Student: What is the target, and where is the site?

Tutor: It is a bacterial L-fuculose-phosphate aldolase. The site is mostly helical, combining the start of the chain with a stretch near its far end.

Student: Here is the target sequence: MDILKQNIIAAKDDLILAARRAVSSGLQTGTGGNISVRVPGSGLMVVKASGVAFDECVHDNIVVTDFQGNVQEGNLKPTQEFVLHASLYEKYGNIGAIVHTHSPYSIAWTYTKKDLPLITQHAMLKLKHSIPNLSYDTPTIPKEGMLEIYKNMDEKSGLQAFLLEGHGIVAIGKSAVKACQTAELIEETAKIVYLDAVLKSTLKEL

And here is the starting nanobody: DVQLQASGGGSVQAGGSLRLSCVASQNILDFYLMGWYRQVPGSQRERVALISDDDTLYAGSVEGRFTISRDNAKNSIYLQMNNLKPEDSAVYYCRANLGRSYWGQGTQVTVSS

Co-folded model of the target and the binder:
């Protein structure tokens, strides 16, 4: 009992730290996006409530829920992307946190319909794979839509993220800060890809 | 298994300072984060300070008075506690995250008026 309660408290604190970092680094504004942290050994996660901004997260407004949607703590509604978070935790025991941000350079890239190329040495070393660009007909991913995510994760050993067309970044990590750092690197990469394309176009005009 | 040894607690008058130390049994660069929590009897354990790379998170009641830091060469984190108040009296626990939480045994801090 005391250990589970302490682990829930710790997971909430880890969520708060990473969510604040995501705002500070420009990954997320407003009440969009979602973030969760696994509560180890419990079948639980802590998740940002729907309608709460990343930098407004506090203990009292963070939802504690199992992977079937049974809320253990809080009266607020969990993220509308509940299926995404819960399904990943159930499928992959080594995922400690999941960060989904509506990051502008990454979103813009998704409209090219292409995977995000890793064009910097740092991105290639850290991310290892081009970032899959996935498309769904609905604003939330249904359970059957998870099959394409599983295929990418199973085929690309060490894949840490993917893009959702028109939505943004989904990053996973062994911790919330690690997942947030992955999202930061993806948004940075998308920005650099854009700037590279602009510079190449400009130089052609000379 | 990860082991954390906290020390540096003691008794001090209000306005005084203490420095807590936590030594890890392994390289602290492996941890995703570390931090300090505190607990008074009958209450839940509460976050005092967290550190992960360059990011820190403090409890509002200690911000500006307490500083968390780390020394990678000594596999240690520290909590410098300045301008101590009686309400800072608690058992202080070191925490490390490496996929799950690992906790130290705690060190008692007692601040008298």
């Amino acid at each position: 009992m005391d250990i589970l309660k302490q682990n829930i408290i710790a997971a909430k604190d880890d969520l708060i730290l990473a969510a604040r970092r995501a705002v500070s680094s420009g990954l997320q504004t407003g009440t969009g996006g979602n973030i969760s942290v696994r509560v180890p050994g419990s079948g639980l996660m802590v998740v940002k409530a729907s309608g709460v901004a990343f930098d407004e997260c506090v203990h009292d407004n963070i939802v504690v829920t199992d992977f079937q949607g049974n809320v253990q703590e809080g009266n607020l509604k969990p993220t509308q992307e509940f299926v995404l978070h819960a399904s990943l935790y159930e499928k992959y025991g080594n995922i400690g946190a999941i960060v989904h941000t509506h990051s502008p350079y990454s979103i813009a890239w998704t409209y090219t319909k292409k995977d995000l190329p890793l064009i910097t040495q740092h991105a290639m070393l850290k991310l290892k794979h081009s970032i899959p660009n996935l498309s769904y007909d609905t604003p939330t991913i249904p359970k059957e839509g998870m099959l394409e995510i599983y295929k990418n994760m199973d085929e690309k050993s060490g894949l840490q993220a993917f893009l959702l067309e028109g939505h943004g970044i989904v990053a996973i990590g062994k911790s919330a800060v690690k997942a947030c750092q992955t999202a930061e690197l993806i948004e940075e990469t998308a920005k650099i890809v854009y700037l590279d394309a602009v510079l190449k176009s400009t130089l052609k005009e000379l | 298994d990860v082991q954390l040894q906290a020390s540096g607690g003691g008794s001090v008058q209000a306005g005084g300072s203490l420095r807590l130390s936590c030594v890890a049994s392994q390289n602290i660069l492996d941890f995703y984060l570390m931090g300090w929590y505190r607990q008074v009897p009958g209450s839940q354990r509460e976050r005092v300070a967290l550190i992960s790379d360059d990011d820190t998170l403090y409890a509002g009641s200690v911000e500006g008075r307490f500083t968390i830091s780390r020394d990678n060469a000594k596999n240690s984190i520290y909590l410098q506690m300045n301008n101590l108040k009686p309400e800072d009296s608690a058992v202080y626990y070191c925490r490390a995250n490496l996929g799950r939480s690992y906790w130290g045994q705690g060190t008692q801090v007692t601040v008298s008026s």

Tutor: Numbering runs sequentially along each chain, without an antibody scheme. All structures and outcomes here are predicted, not measured. Each step changes the nanobody and is compared with the parent sequence, the best so far.

Student: What does Asp53Arg do in CDR2?

Tutor: The modelled interaction gets much weaker. Asp53 hydrogen-bonds to the target's Gln181, whereas the variant has no reliable placement. A long, positive side chain may be unwelcome near the target's Arg21 and Lys178.

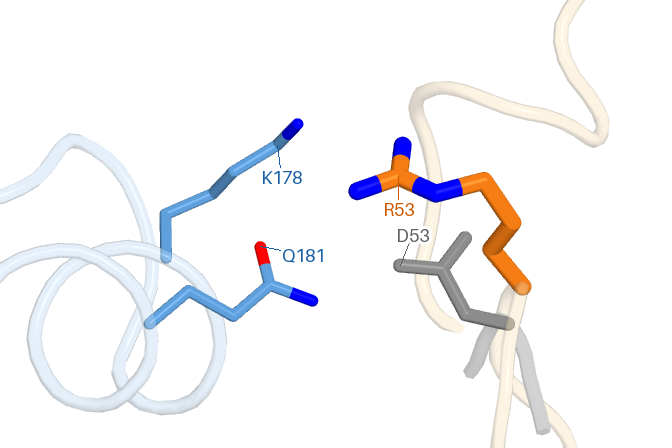
Asp53Arg overlaid on the parent's pose near Lys178 and Gln181, with the old side chain gray, the new orange and target residues blue. In every panel, a dashed line is a polar contact in that particular model; the description keeps to bonds found in a majority of the models.

Student: How about Leu57Tyr, Arg95Met and Asn97Tyr?

Tutor: They leave the modelled interaction far weaker, with no trustworthy pose. In the parent, CDR2's Leu57 rests against the target's Ile16, Leu17 and Arg20. In CDR3, Arg95 forms a salt bridge and Asn97 a hydrogen bond with the target's Asp14. Any of the three changes could be responsible.

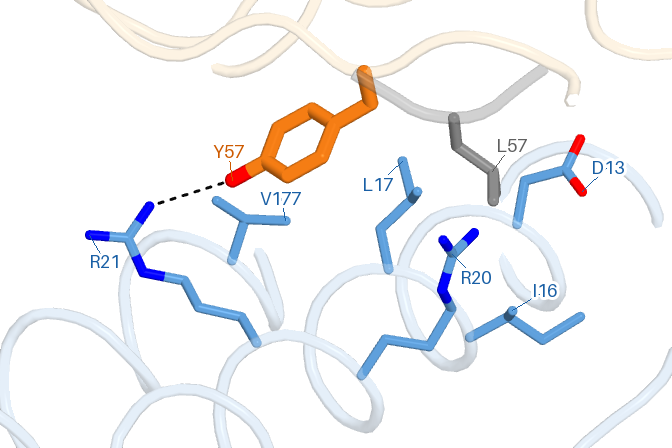
Leu57Tyr with target Asp13, Ile16, Leu17, Arg20, Arg21 and Val177.

Student: And Asn97Gly alone?

Tutor: Again the modelled interaction weakens sharply, and placement is uncertain. Glycine cannot make asparagine's side-chain hydrogen bond to the target's Asp14, and it may also make CDR3 too flexible.

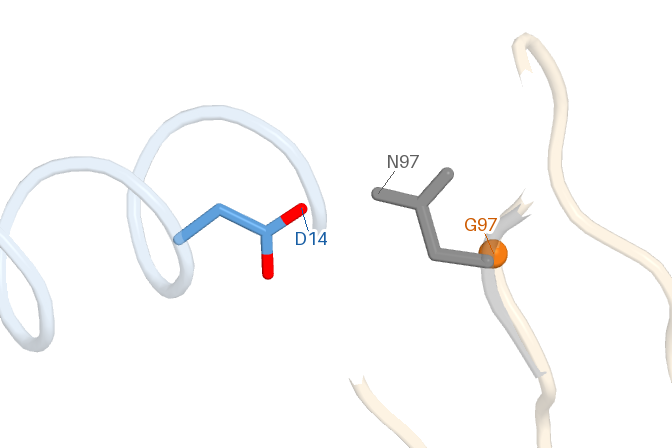
Asn97Gly overlaid on the parent's pose near target Asp14.

Student: What about Tyr32His, Asp55Glu and Leu98Asp?

Tutor: The modelled interaction gets stronger, and this becomes the parent sequence. In CDR1, Tyr32 lay against the target's Lys174, Ser175 and Lys178; the smaller His32 keeps the latter two and hydrogen-bonds to Ser175. Glu55 only grazes the target's Leu17, and the salt bridge to its Arg21 passes from Asp55 to Asp53. Position 98 has no stable contact before or after, and Asn97 loses its hydrogen bond. The credit belongs to the set.

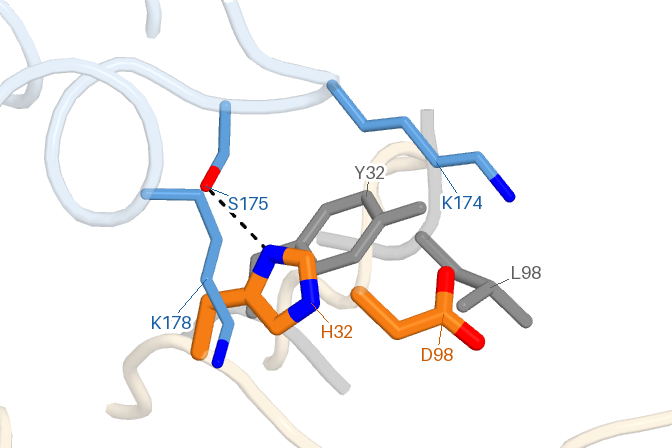
Tyr32His and Leu98Asp with target Lys174, Ser175 and Lys178.

Student: What follows from His32Tyr, Leu57Asp and Gly99Glu?

Tutor: A much weaker modelled interaction, without a dependable pose. Histidine's bond to the target's Ser175 is given up, and CDR3's Gly99, which skims the target's Lys174, gains a side chain. Aspartate at 57 also puts a charge against a largely hydrophobic patch, a plausible cost that is not isolated here.

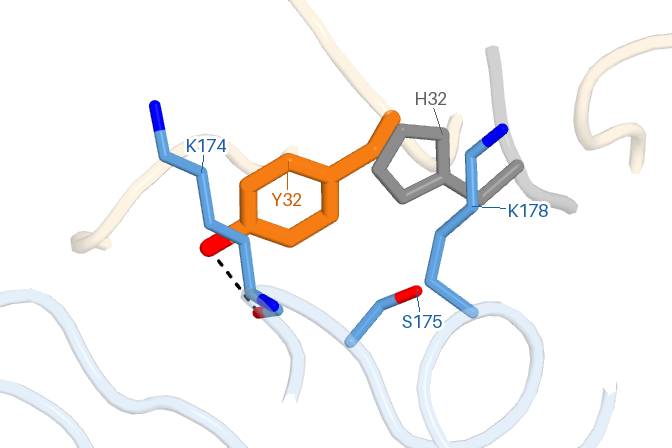
His32Tyr with target Lys174, Ser175 and Lys178.

Student: And Asp53Asn, Leu57Ala and Gly99Asp?

Tutor: These also make the modelled interaction far weaker, and the pose is unresolved. Asparagine lacks the charge for a salt bridge with the target's Arg21, alanine offers little to its Ile16 and Leu17, and position 99 loses glycine's flexibility. Their effects cannot be separated.

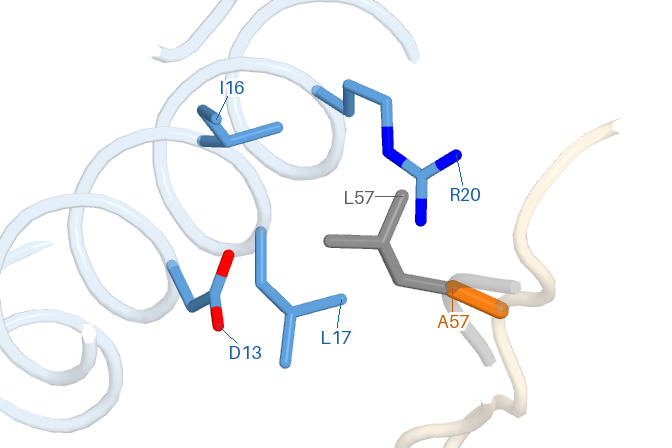
Leu57Ala with target Asp13, Ile16, Leu17 and Arg20.

Student: What does Arg100Gly do in CDR3?

Tutor: The modelled interaction gets weaker. Neither residue holds a lasting contact in this background, and Asn97 even regains its hydrogen bond to the target's Asp14. The contacts don't explain the decline.

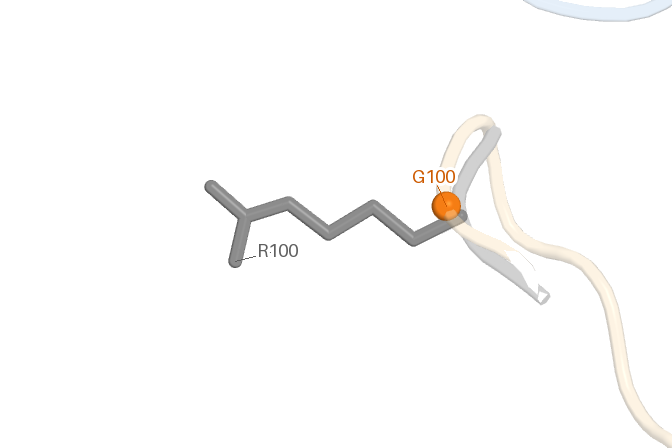
Arg100Gly, with no target residue close enough to draw.

Student: How does Asn97Ser fare?

Tutor: It strengthens the modelled interaction and is carried forward. Asn97 only brushes the target's Asp14 and Ser175, and serine brushes just Asp14, so no new bond accounts for this. Given the earlier glycine result, a small polar side chain may fit well while still restraining the loop.

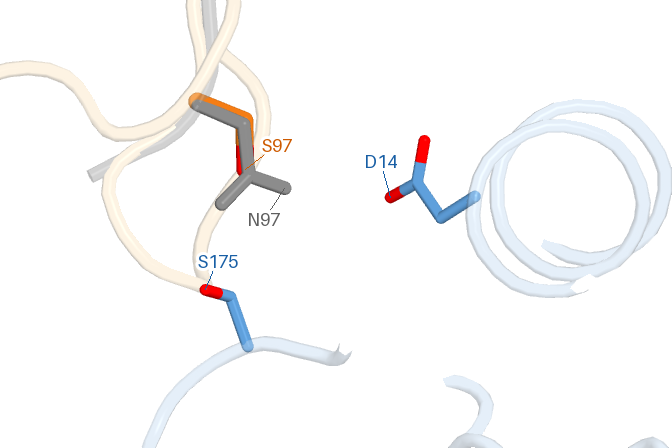
Asn97Ser with target Asp14 and Ser175.

Student: What about Leu33Arg, Leu57Pro and Arg95Trp?

Tutor: The modelled interaction becomes much weaker, and no convincing pose emerges. CDR1's Leu33, lightly touching the target's Asp14 and Leu17, becomes long and charged. Proline may distort the backbone at 57, and tryptophan cannot replace Arg95's salt bridge to Asp14.

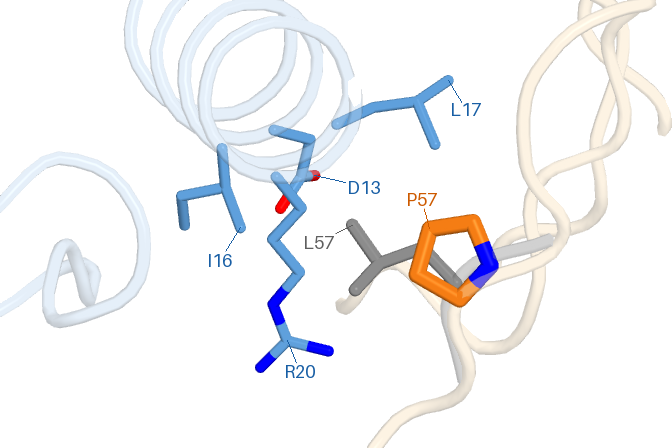
Leu57Pro overlaid on the parent's pose near target Asp13, Ile16, Leu17 and Arg20.

Student: And Asp53Gly alone?

Tutor: The modelled interaction is essentially unchanged, so the parent stays. Glycine gives up both the salt bridge to the target's Arg21 and the hydrogen bond to its Gln181. Those bonds therefore look dispensable, which suggests arginine's earlier trouble lies in its added bulk or charge.

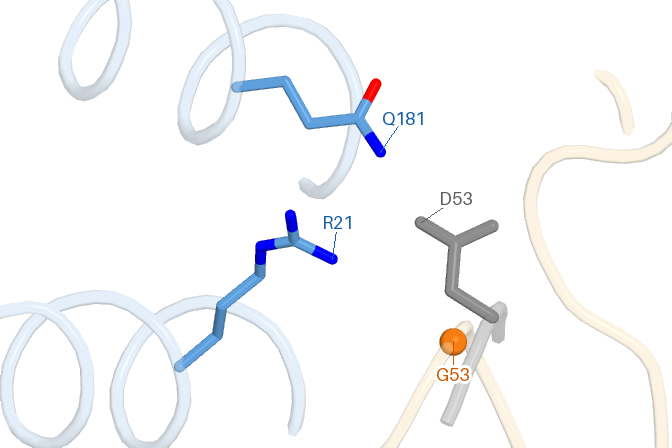
Asp53Gly with target Arg21 and Gln181.

Student: What happens with Leu57Ile, Arg95Phe and Gly99Tyr?

Tutor: Together they greatly weaken the modelled interaction, leaving placement in doubt. Isoleucine is still hydrophobic, but branches differently against the target's Ile16 and Leu17. Phenylalanine removes the charge facing its Asp14, and tyrosine adds bulk near its Lys174 and Ser175. Isoleucine itself may or may not be tolerated.

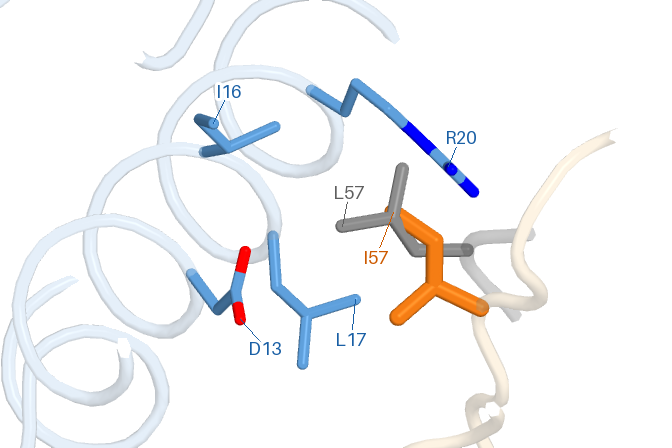
Leu57Ile with target Asp13, Ile16, Leu17 and Arg20.

Student: And Leu57Gly, Arg95Ser and Ser97Arg?

Tutor: The modelled interaction is far weaker, with no settled pose. Both leucine's packing side chain and Arg95's charge disappear. An arginine at 97, near the target's Asp14, might seem a substitute, but it does not rescue this combination.

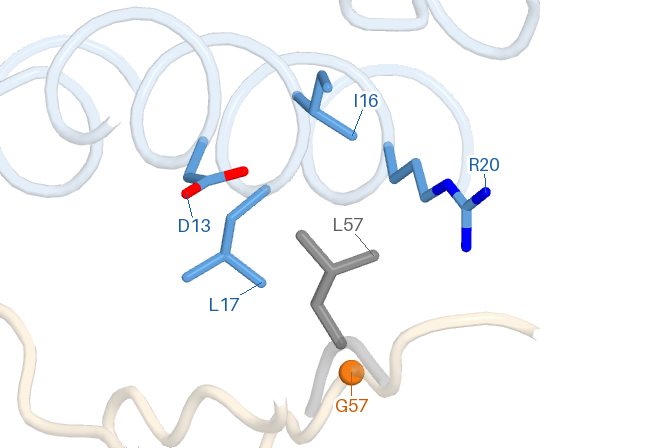
Leu57Gly overlaid on the parent's pose near target Asp13, Ile16, Leu17 and Arg20.

Student: What does Leu29Asp do in CDR1?

Tutor: It makes the modelled interaction much weaker. Neither side chain consistently reaches the target, while the nanobody's Leu33 now sits against the target's Asp14. An effect on loop shape is possible, but the contacts leave this unexplained.

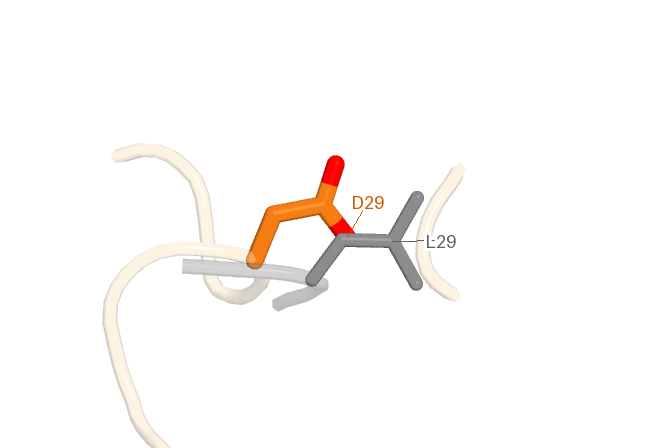
Leu29Asp, with no target residue close enough to draw.

Student: What about Leu29Asp, Asp53Gly and Arg100Gly together?

Tutor: The modelled interaction gets stronger, giving a new parent sequence. None of the three new residues has a persistent contact, and Asp53's bonds are gone. However, the nanobody's framework Arg45 gains contact with the target's Met1 and a backbone hydrogen bond to its Gln6. Singly, these changes were harmful or neutral, so they seem to depend on context, perhaps shifting how the nanobody sits.

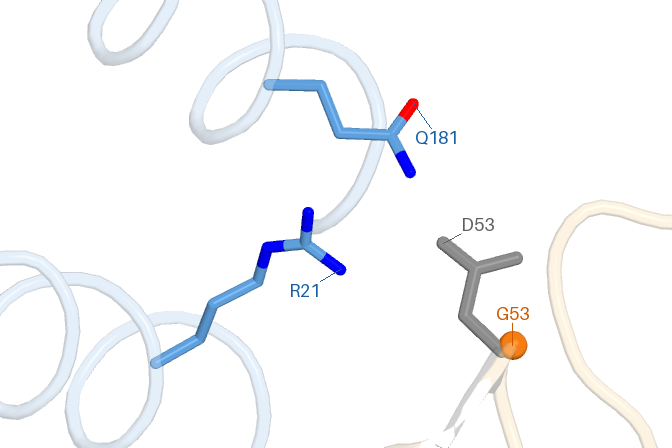
Asp53Gly with target Arg21 and Gln181.

Student: How do Leu50Ile, Ser52Leu and Ser101Tyr fare?

Tutor: They leave the modelled interaction much weaker. CDR3's Tyr101 goes from serine's faint touch to lying against the target's Asn7, Ala10, Ala11 and Pro40 and hydrogen-bonding to its Asp14. In CDR2, Leu52 presses more firmly on the target's Val177, but Ile50 loses leucine's packing with its Asp13 and Leu17. The nanobody's His32 also loses Ser175 and Lys178, and its Gln44 loses Lys5. The new contacts, including a few elsewhere, apparently cannot offset the disturbed ones.

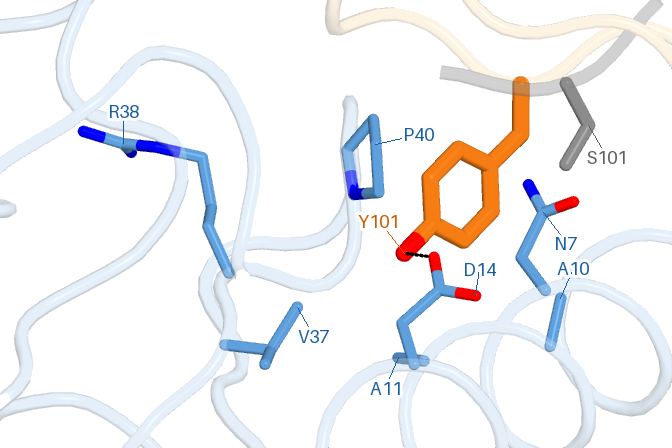
Ser101Tyr with target Asn7, Ala10, Ala11, Asp14, Val37, Arg38 and Pro40.

Student: And Ser52Arg, Arg95Leu and Asp98Glu?

Tutor: The modelled interaction weakens greatly, with no credible pose. Ser52 just skirts the target's Leu17 and Val177, where arginine may be crowded. Leucine removes the salt bridge to its Asp14. In this parent Asp98 pairs with the target's Lys174, and glutamate keeps that charge but alters the reach. No single culprit can be named.

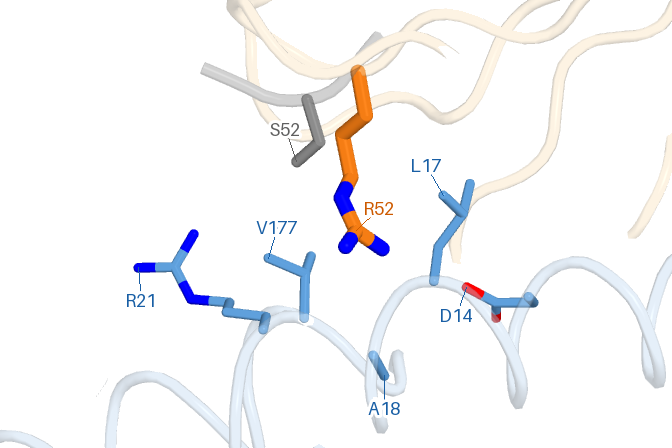
Ser52Arg with target Asp14, Leu17, Ala18, Arg21 and Val177.

Student: Which design comes out best?

Tutor: The one carrying Leu29Asp, Tyr32His, Asp53Gly, Asp55Glu, Asn97Ser, Leu98Asp and Arg100Gly. Its modelled interaction is far stronger than the start's, and its interface is predicted with confidence.

Its sequence is: DVQLQASGGGSVQAGGSLRLSCVASQNIDDFHLMGWYRQVPGSQRERVALISGDETLYAGSVEGRFTISRDNAKNSIYLQMNNLKPEDSAVYYCRASDGGSYWGQGTQVTVSS

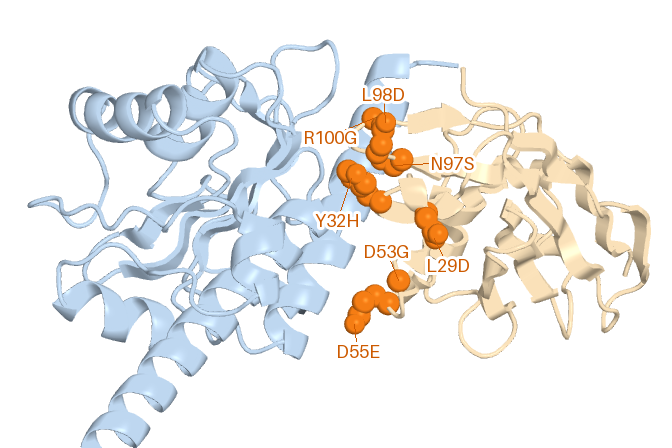
The final complex, with the target pale blue, the nanobody pale orange and side chains that differ from the start as orange spheres.

Student: So what does this target want from a binder?

Tutor: The predictions favor complementary charges around a hydrophobic patch. The nanobody's Arg47 and Tyr37 engage the target's Asp13, Arg95 pairs with its Asp14, and Asp98 with its Lys174. Leucines at 50 and 57 cover the target's Leu17, with Leu57 also reaching Ile16 and Arg20. His32 supplies a hydrogen-bonding ring for the target's Ser175, while framework Gln44, Arg45 and Trp103 lie along the start of the target chain.

They also favor serine at 97 and disfavor glycine there or arginine at 53. Replacing Leu57, Arg95 or Gly99 always accompanies a much weaker modelled interaction, though never as a lone change. Aspartate at 29 and glycine at 100 are favored only in combination, alongside glycine at 53. Finally, the predictions caution against adding bulky side chains at the expense of existing contacts.